The starting design is a 77-residue minibinder that lays its first and third helices against a DNA mismatch repair MutS-like N-terminal domain-containing protein from Rotaria sp. Silwood1. All structures and outcomes here are computed predictions, and none comes from an experiment.

Target: MNIDDEEILNESTNILKNDITSTVDTDFYLAYKKLPNKTAVTIRLFERNDYYTCHGDDALFIARELLHSTNALKYWKTSDGNKPLETIYVSNKQFENILRKLLLIKQYRVEIWKKTQKLSNDWTLAYHVSSIESS

Starting design: SDDFDSDDESIIAALFRLYMRFFDNGGPPSERDFEALARRIARASGEERSDAIQLLRILLRNAGINAEAFLERYLGV

The predicted pose of the binder on its target:
Amino acid sequence: MNIDDEEILNESTNILKNDITSTVDTDFYLAYKKLPNKTAVTIRLFERNDYYTCHGDDALFIARELLHSTNALKYWKTSDGNKPLETIYVSNKQFENILRKLLLIKQYRVEIWKKTQKLSNDWTLAYHVSSIESS
Amino acid sequence: SDDFDSDDESIIAALFRLYMRFFDNGGPPSERDFEALARRIARASGEERSDAIQLLRILLRNAGINAEAFLERYLGV
Repeated sequence: MNIDDEEILNESTNILKNDITSTVDTDFYLAYKKLPNKTAVTIRLFERNDYYTCHGDDALFIARELLHSTNALKYWKTSDGNKPLETIYVSNKQFENILRKLLLIKQYRVEIWKKTQKLSNDWTLAYHVSSIESS
Repeated sequence: SDDFDSDDESIIAALFRLYMRFFDNGGPPSERDFEALARRIARASGEERSDAIQLLRILLRNAGINAEAFLERYLGV
């Protein structure tokens, strides 16, 4: 449970380098800031082509509480000059394990966000799953 | 890739893929959509079975299905 994070980080870095996303990443930050408020026990994952990303306090939580290492953290520059945005790249292989830990062990709510269009900066909540029935 | 996915896809992964696929296609899954995976869970054992039942319960509730009735009917739990 363990040490393969370095390989996943390298793969995630290669995915980003092959993604022509510099303008999209800037536009993502603006969209990210506009997302509705959420509870502290909600983790948001953002669907990309062949991977997911997680950002901000959610990325810090995943690094500290699920991966037990900050080696997976990356930092995206922000278009407004604020501190860089914490980012974790989540491979499809890691996705199942992270969801299992969030839902079965931590008893969190998980949201999956997707772009409304392929090159849009408009994001919509595609799925949500809560480990605890809120009603 | 197909054979590999079939052999390497855990019940847990299959449950997540099922659930997310139906939200892409216009809404949560129905009981019928879960039946094949429930039969896989019935044949599983140990921690994999226990985790799969727990996840199935969560997903059924999130889909608006009576999870306890489903679990009793298909898994006897």

The site comprises a target helix bearing F95, E96, L99, R100, L103 and L104, and neighbouring strands bearing K114, Y127 and V129. On binder helix 1, I12, A13 and F16 meet that helix, while Y19, M20, F23 and D24 reach the strands. On helix 3, D51 pairs with target R100, and Q54, L55, I58, L59 and N62 run from target L104 to V129. Edits always refer to the binder, and residues numbered above 77 belong to the target.

## Trial 1

When A13F+L59W+N62M is applied, binding is predicted to weaken sharply. Originally A13 touches target E96, L59 and N62 rest on V129, and N62 hydrogen-bonds to the S130 backbone. The variant has no reliable placement, perhaps because the larger side chains crowd the interface.

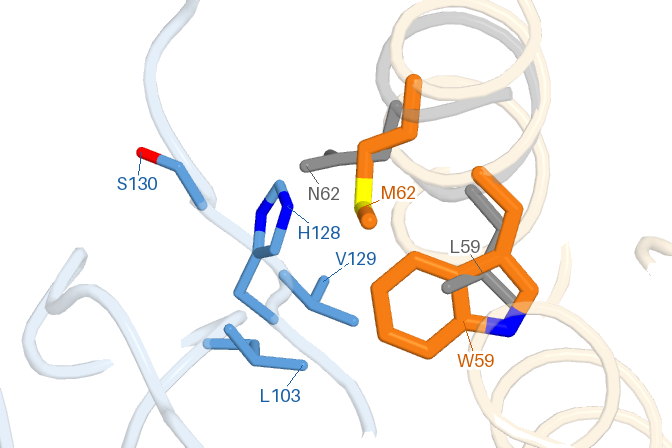
N62M and L59W, laid onto the earlier pose near target L103, V129 and S130, with old side chains gray, new ones orange and target residues blue. Throughout, dashed lines are the polar contacts of just the one model drawn; some don't hold up in repeat predictions, and the text doesn't count them.

## Trial 2

As a variant of the running best, I12Y+D51Y+N62H is a much weaker predicted binder. It replaces the residues contacting target E96, R100 and S130, removing the acid needed for the R100 salt bridge. No dependable pose emerges, so blame cannot be apportioned.

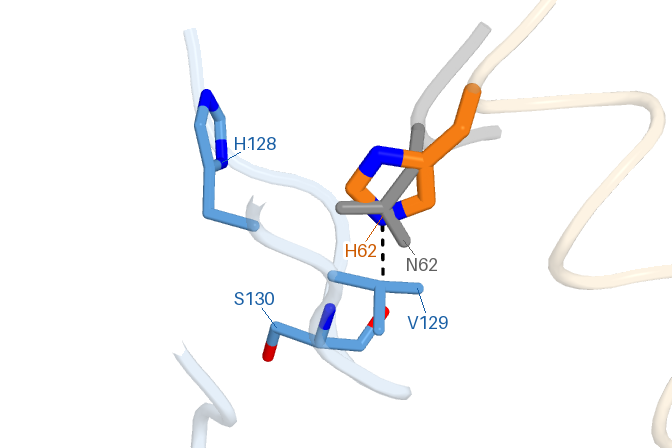
N62H beside target H128, V129 and S130.

## Trial 3

Per the model, F16Q+D51E+L59K probably impairs recognition severely. F16 lies against target E96, L99 and L103, and L59 against V129. The variant's position is uncertain, but polar groups on these greasy surfaces plausibly cost more than lengthening the acid at 51.

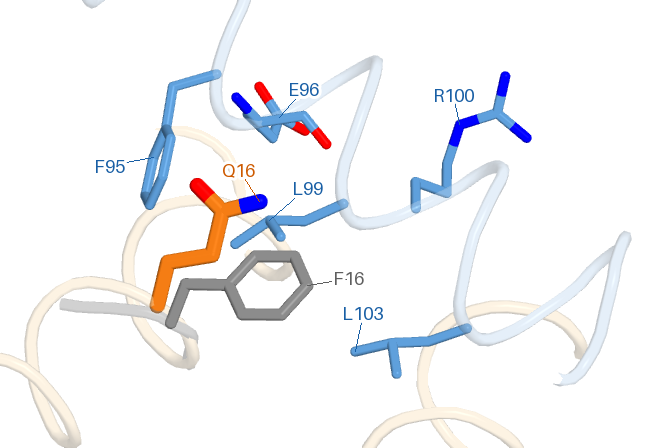
F16Q, laid onto the earlier pose near target E96, L99 and L103.

## Trial 4

Judged against the running best, M20K+Q54Y+R61E confers diminished predicted binding. K20 keeps methionine's contact with target F95 but loses Y127. Y54 trades packing and a backbone hydrogen bond at L104 for contacts with K106 and S131, while position 61 stays peripheral. The binder shifts, and S10 and I12 leave target E96.

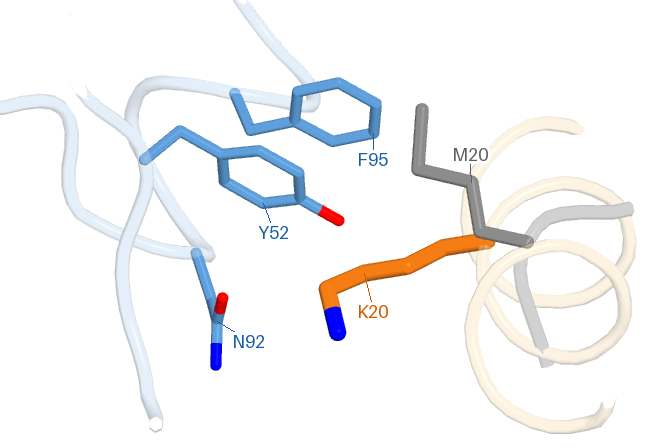
M20K near target Y52, N92 and F95, with the old binder laid onto the new pose.

## Trial 5

When I12F is applied, binding should strengthen greatly. Isoleucine touches only target E96, whereas the phenyl ring also covers L99, R100 and L104, probably burying more nonpolar surface. Binder F16 exchanges L103 for F95 and I112, M20 leaves F95, and D24 loses its salt bridge to K114. I12F is carried forward.

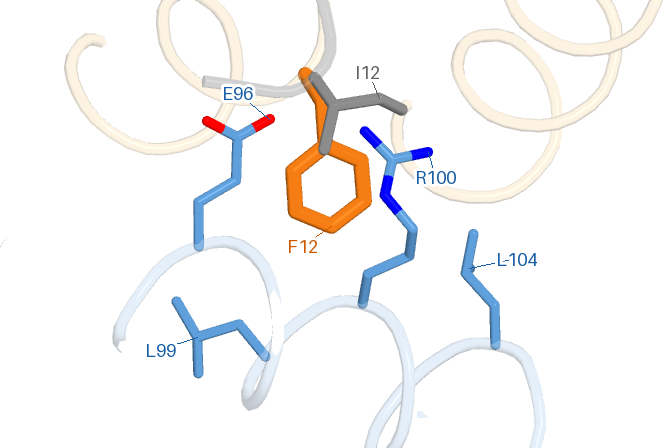
I12F among target E96, L99, R100 and L104.

## Trial 6

As a variant of the running best, F12W is a far weaker binder in the model. The indole keeps target E96, L99 and R100 but loses L104, suggesting that the larger ring fits less well. Binder D24 regains its K114 salt bridge, without rescuing the design.

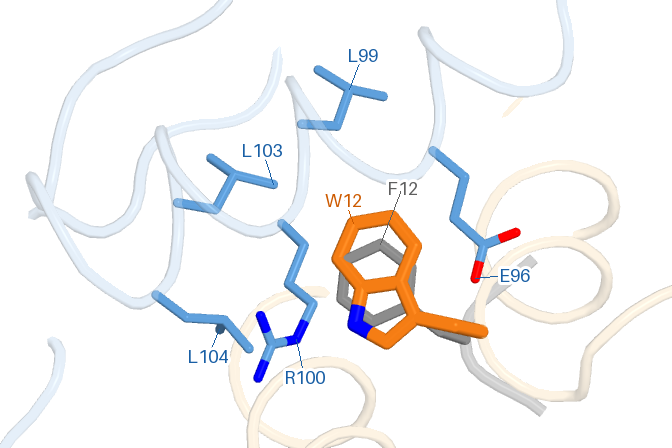
F12W beside target L99, R100 and L104.

## Trial 7

Per the model, Y19V+F23M+Q54V probably impairs recognition. V19 touches target Y127, giving up tyrosine's V129 contact and H128 backbone hydrogen bond. M23 keeps Y127, leaves H128 and reaches I112 and K114, while V54 sits closer to L104. The binder moves, and F12 loses E96 and L104, which may outweigh the additions.

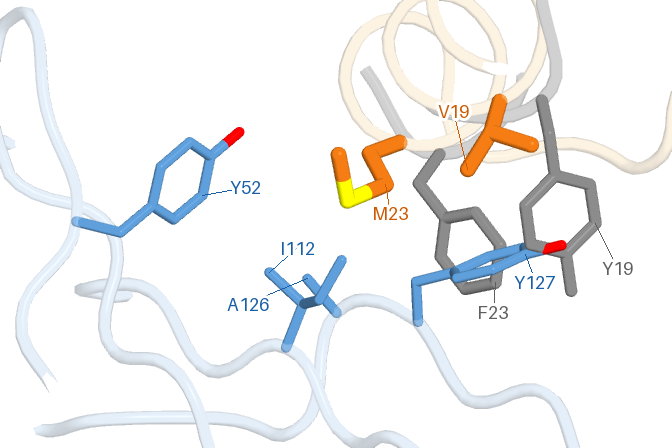
F23M and Y19V near target I112 and Y127, with the old binder laid onto the new pose.

## Trial 8

Judged against the running best, A13M+F16W+M20R confers improved predicted binding. Alanine only grazes target E96, but M13 packs against it and F95. W16 retains F95, L99, I112 and V129 and adds Y127, which R20 touches as methionine did. Fuller hydrophobic coverage is a likely explanation, though no edit is isolated. All three are kept.

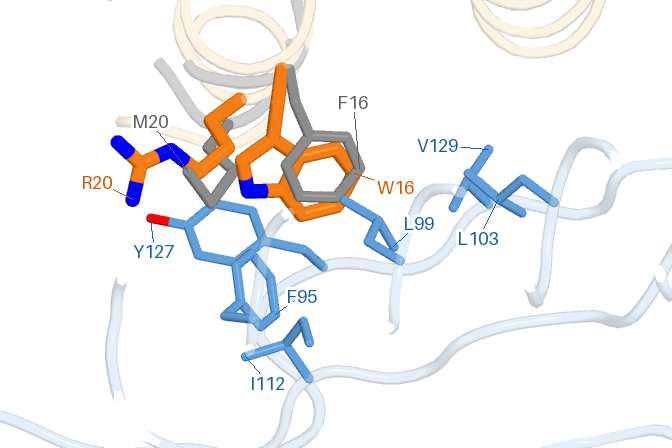
F16W and M20R near target F95, L99, I112, Y127 and V129.

## Trial 9

When F12I is applied, binding should persist about unchanged. That is surprising, since the reversion gives up target L99, R100 and L104, leaving only E96. The ring may matter less with M13, W16 and R20 present. F12 stays in the running best.

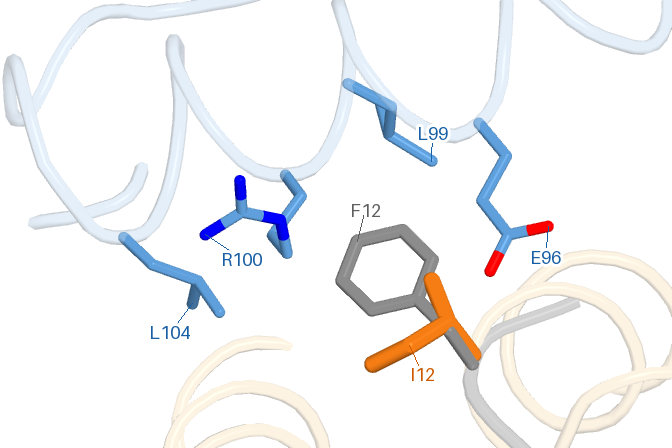
F12I beside target E96, L99, R100 and L104.

## Trial 10

As a variant of the running best, Y19F+L55M is predicted to bind about equally well. F19 keeps target V129 but lacks the hydroxyl that bonds to the H128 backbone. M55 packs against L103, which leucine only brushes. Either both changes matter little or they cancel, and neither is kept.

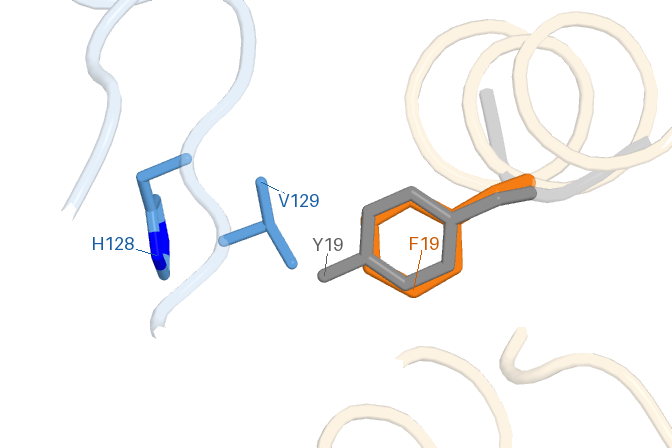
Y19F next to target H128 and V129.

## Trial 11

Per the model, F22H+D24E probably enhances recognition. Position 22 has no lasting target contact before or after. D24 packs against and hydrogen-bonds to target Y127, while the longer E24 pairs with K114, despite nearing the like-charged target E47. Binder W16 gains L103 and a hydrogen bond to Y127, L59 regains V129, and Y19 and F23 leave H128. This rearrangement may explain the gain, and both edits are carried forward.

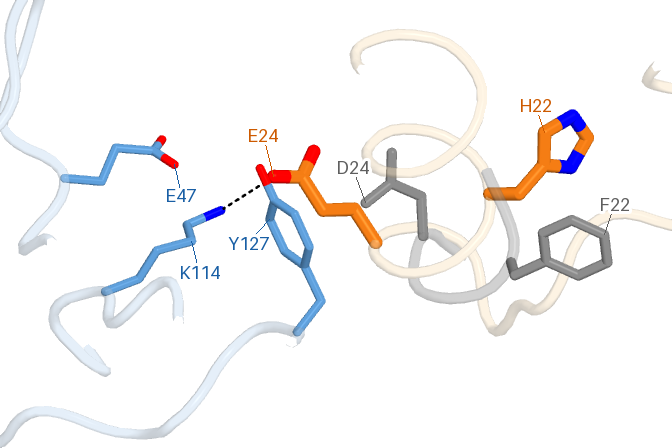
D24E and F22H, with target E47, K114 and Y127.

## Trial 12

Judged against the running best, R20E+N62Y confers diminished binding in the model. E20 keeps Y127 and adds a hydrogen bond to it and a K114 salt bridge, but approaches target E47. Y62 preserves asparagine's contacts and adds H128 and E133. Meanwhile binder W16 loses its Y127 hydrogen bond and I58 leaves L103, so the new contacts may displace more useful ones.

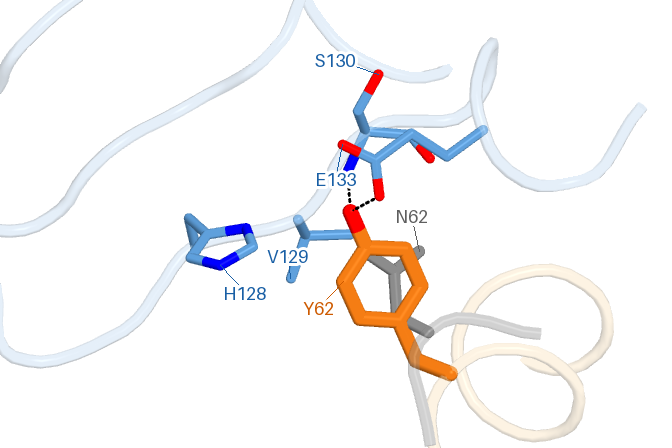
N62Y beside target H128, V129, S130 and E133.

## Trial 13

When F12H+I58Q is applied, binding should weaken markedly. F12 covers target L99, R100 and L104, and I58 covers L103 and S131. The model cannot place the variant with confidence, plausibly because both replacements bring polar groups to leucine-rich surface.

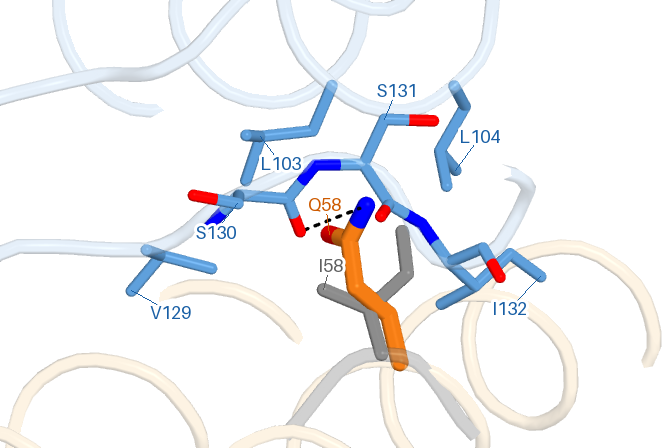
I58Q near target L103, L104 and S131.

## Trial 14

As a variant of the running best, F23Y+L59Y is a much weaker predicted binder. Y23 keeps target Y127 and adds packing and a hydrogen bond with H128, while Y59 stays on V129. Binder R20 pairs with target E47 but nears the positive K114. These contacts do not explain so large a drop.

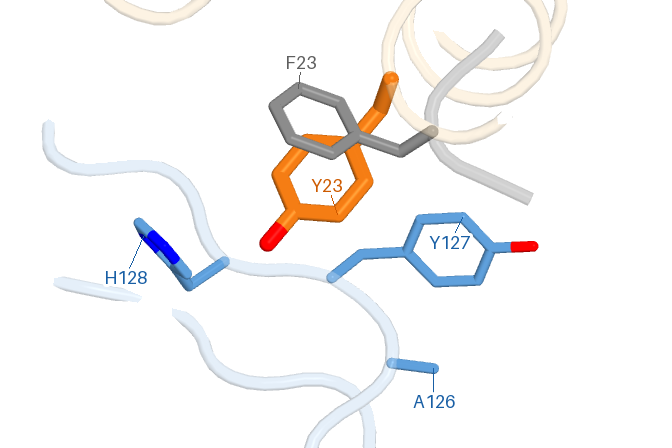
F23Y beside target Y127 and H128.

## Trial 15

Per the model, I58M+N62S probably impairs recognition greatly. M58 keeps target L103 and S131, but the short S62 loses both V129 and the S130 backbone hydrogen bond. Binder W16 also leaves L103, while R20 pairs with target E47. The lost anchor at 62 is the likelier cause, though it is not tested alone.

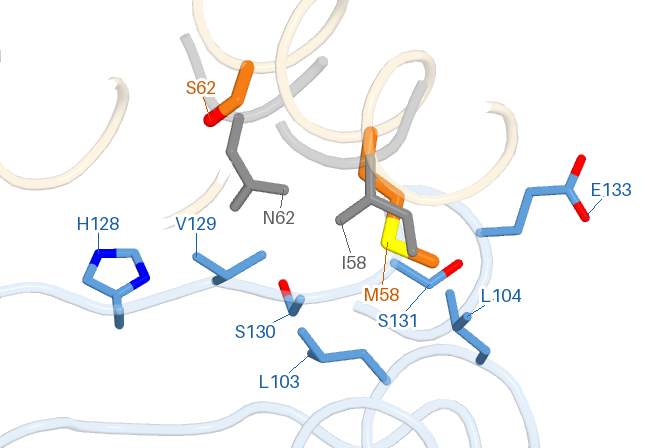
I58M and N62S near target L103, V129, S130 and S131.

## Trial 16

Judged against the running best, F12M+R20A+D51A confers diminished predicted binding. M12 holds target R100 and L104 but loses L99, and A20 still touches Y127. A51 gives up the R100 salt bridge and most contact with L104. Since position 12 tolerated isoleucine in trial 9, the missing acid is a reasonable suspect.

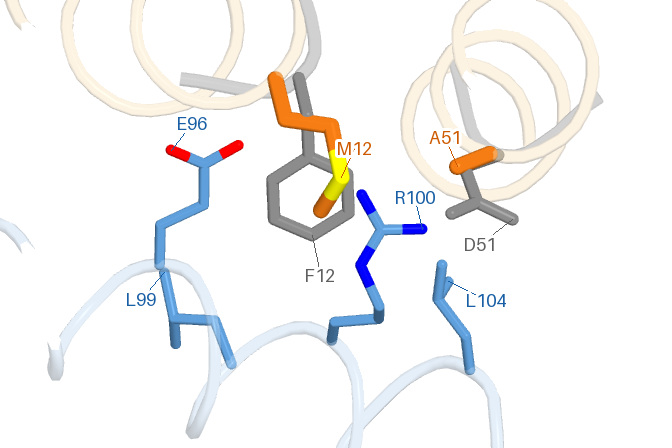
F12M and D51A near target L99, R100 and L104.

## Trial 17

When L55Q is applied, binding should weaken. Both side chains only skim target L103 and L104. Elsewhere, binder R20 moves near target E47 and K114, and E24 leaves E47. The contacts say little about why, though an amide may suit this hydrophobic setting poorly.

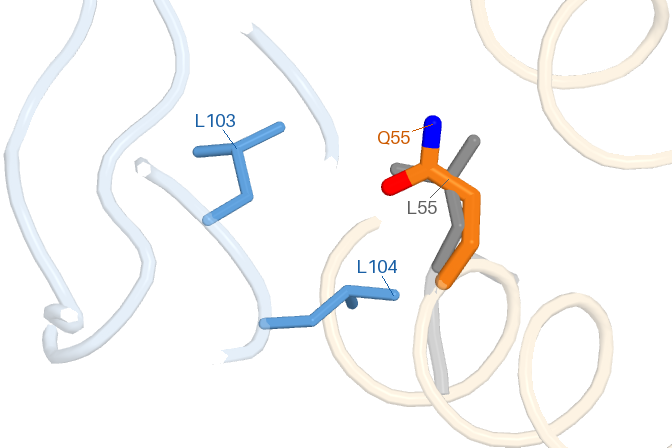
L55Q beside target L103 and L104.

## The resulting design

The best design overall comes from trial 11 and carries I12F+A13M+F16W+M20R+F22H+D24E. It has a confidently modelled interface and is predicted to bind far better than the start.

Final design: SDDFDSDDESIFMALWRLYRRHFENGGPPSERDFEALARRIARASGEERSDAIQLLRILLRNAGINAEAFLERYLGV

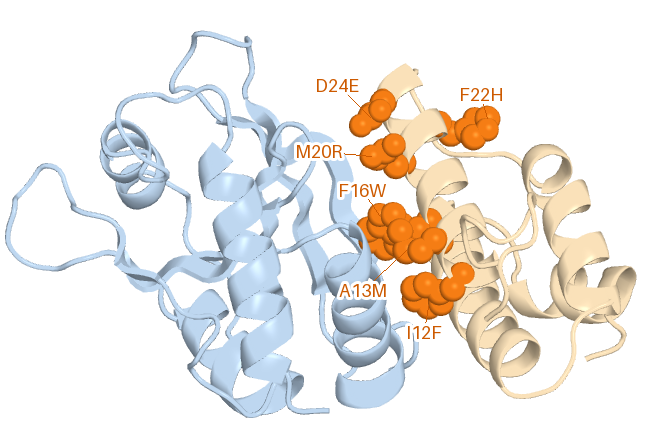
The final complex, with the target pale blue, the binder pale orange and side chains that differ from the start as orange spheres.

The predictions favor broad hydrophobic coverage from helix 1. Binder W16 spans the target's helix and strands, supported by M13 on F95, an aromatic ring at 19 on V129, and R20 and F23 on Y127. Position 12 suits phenylalanine, although isoleucine does about as well once M13, W16 and R20 are present. On helix 3, they favor aliphatic side chains at 55, 58 and 59, facing target L103, L104 and V129.

Around that core, the favored designs keep D51 paired with target R100 and N62 bonded to the S130 backbone, and the best adds E24 against K114. Most of these preferences come from combined edits, so individual contributions remain uncertain. The predictions argue against tryptophan at 12, polar replacements facing the target's leucines, large aromatics at 59, and trading away the asparagine at 62. Extra hydrogen bonds or salt bridges alone are no assurance of better predicted binding.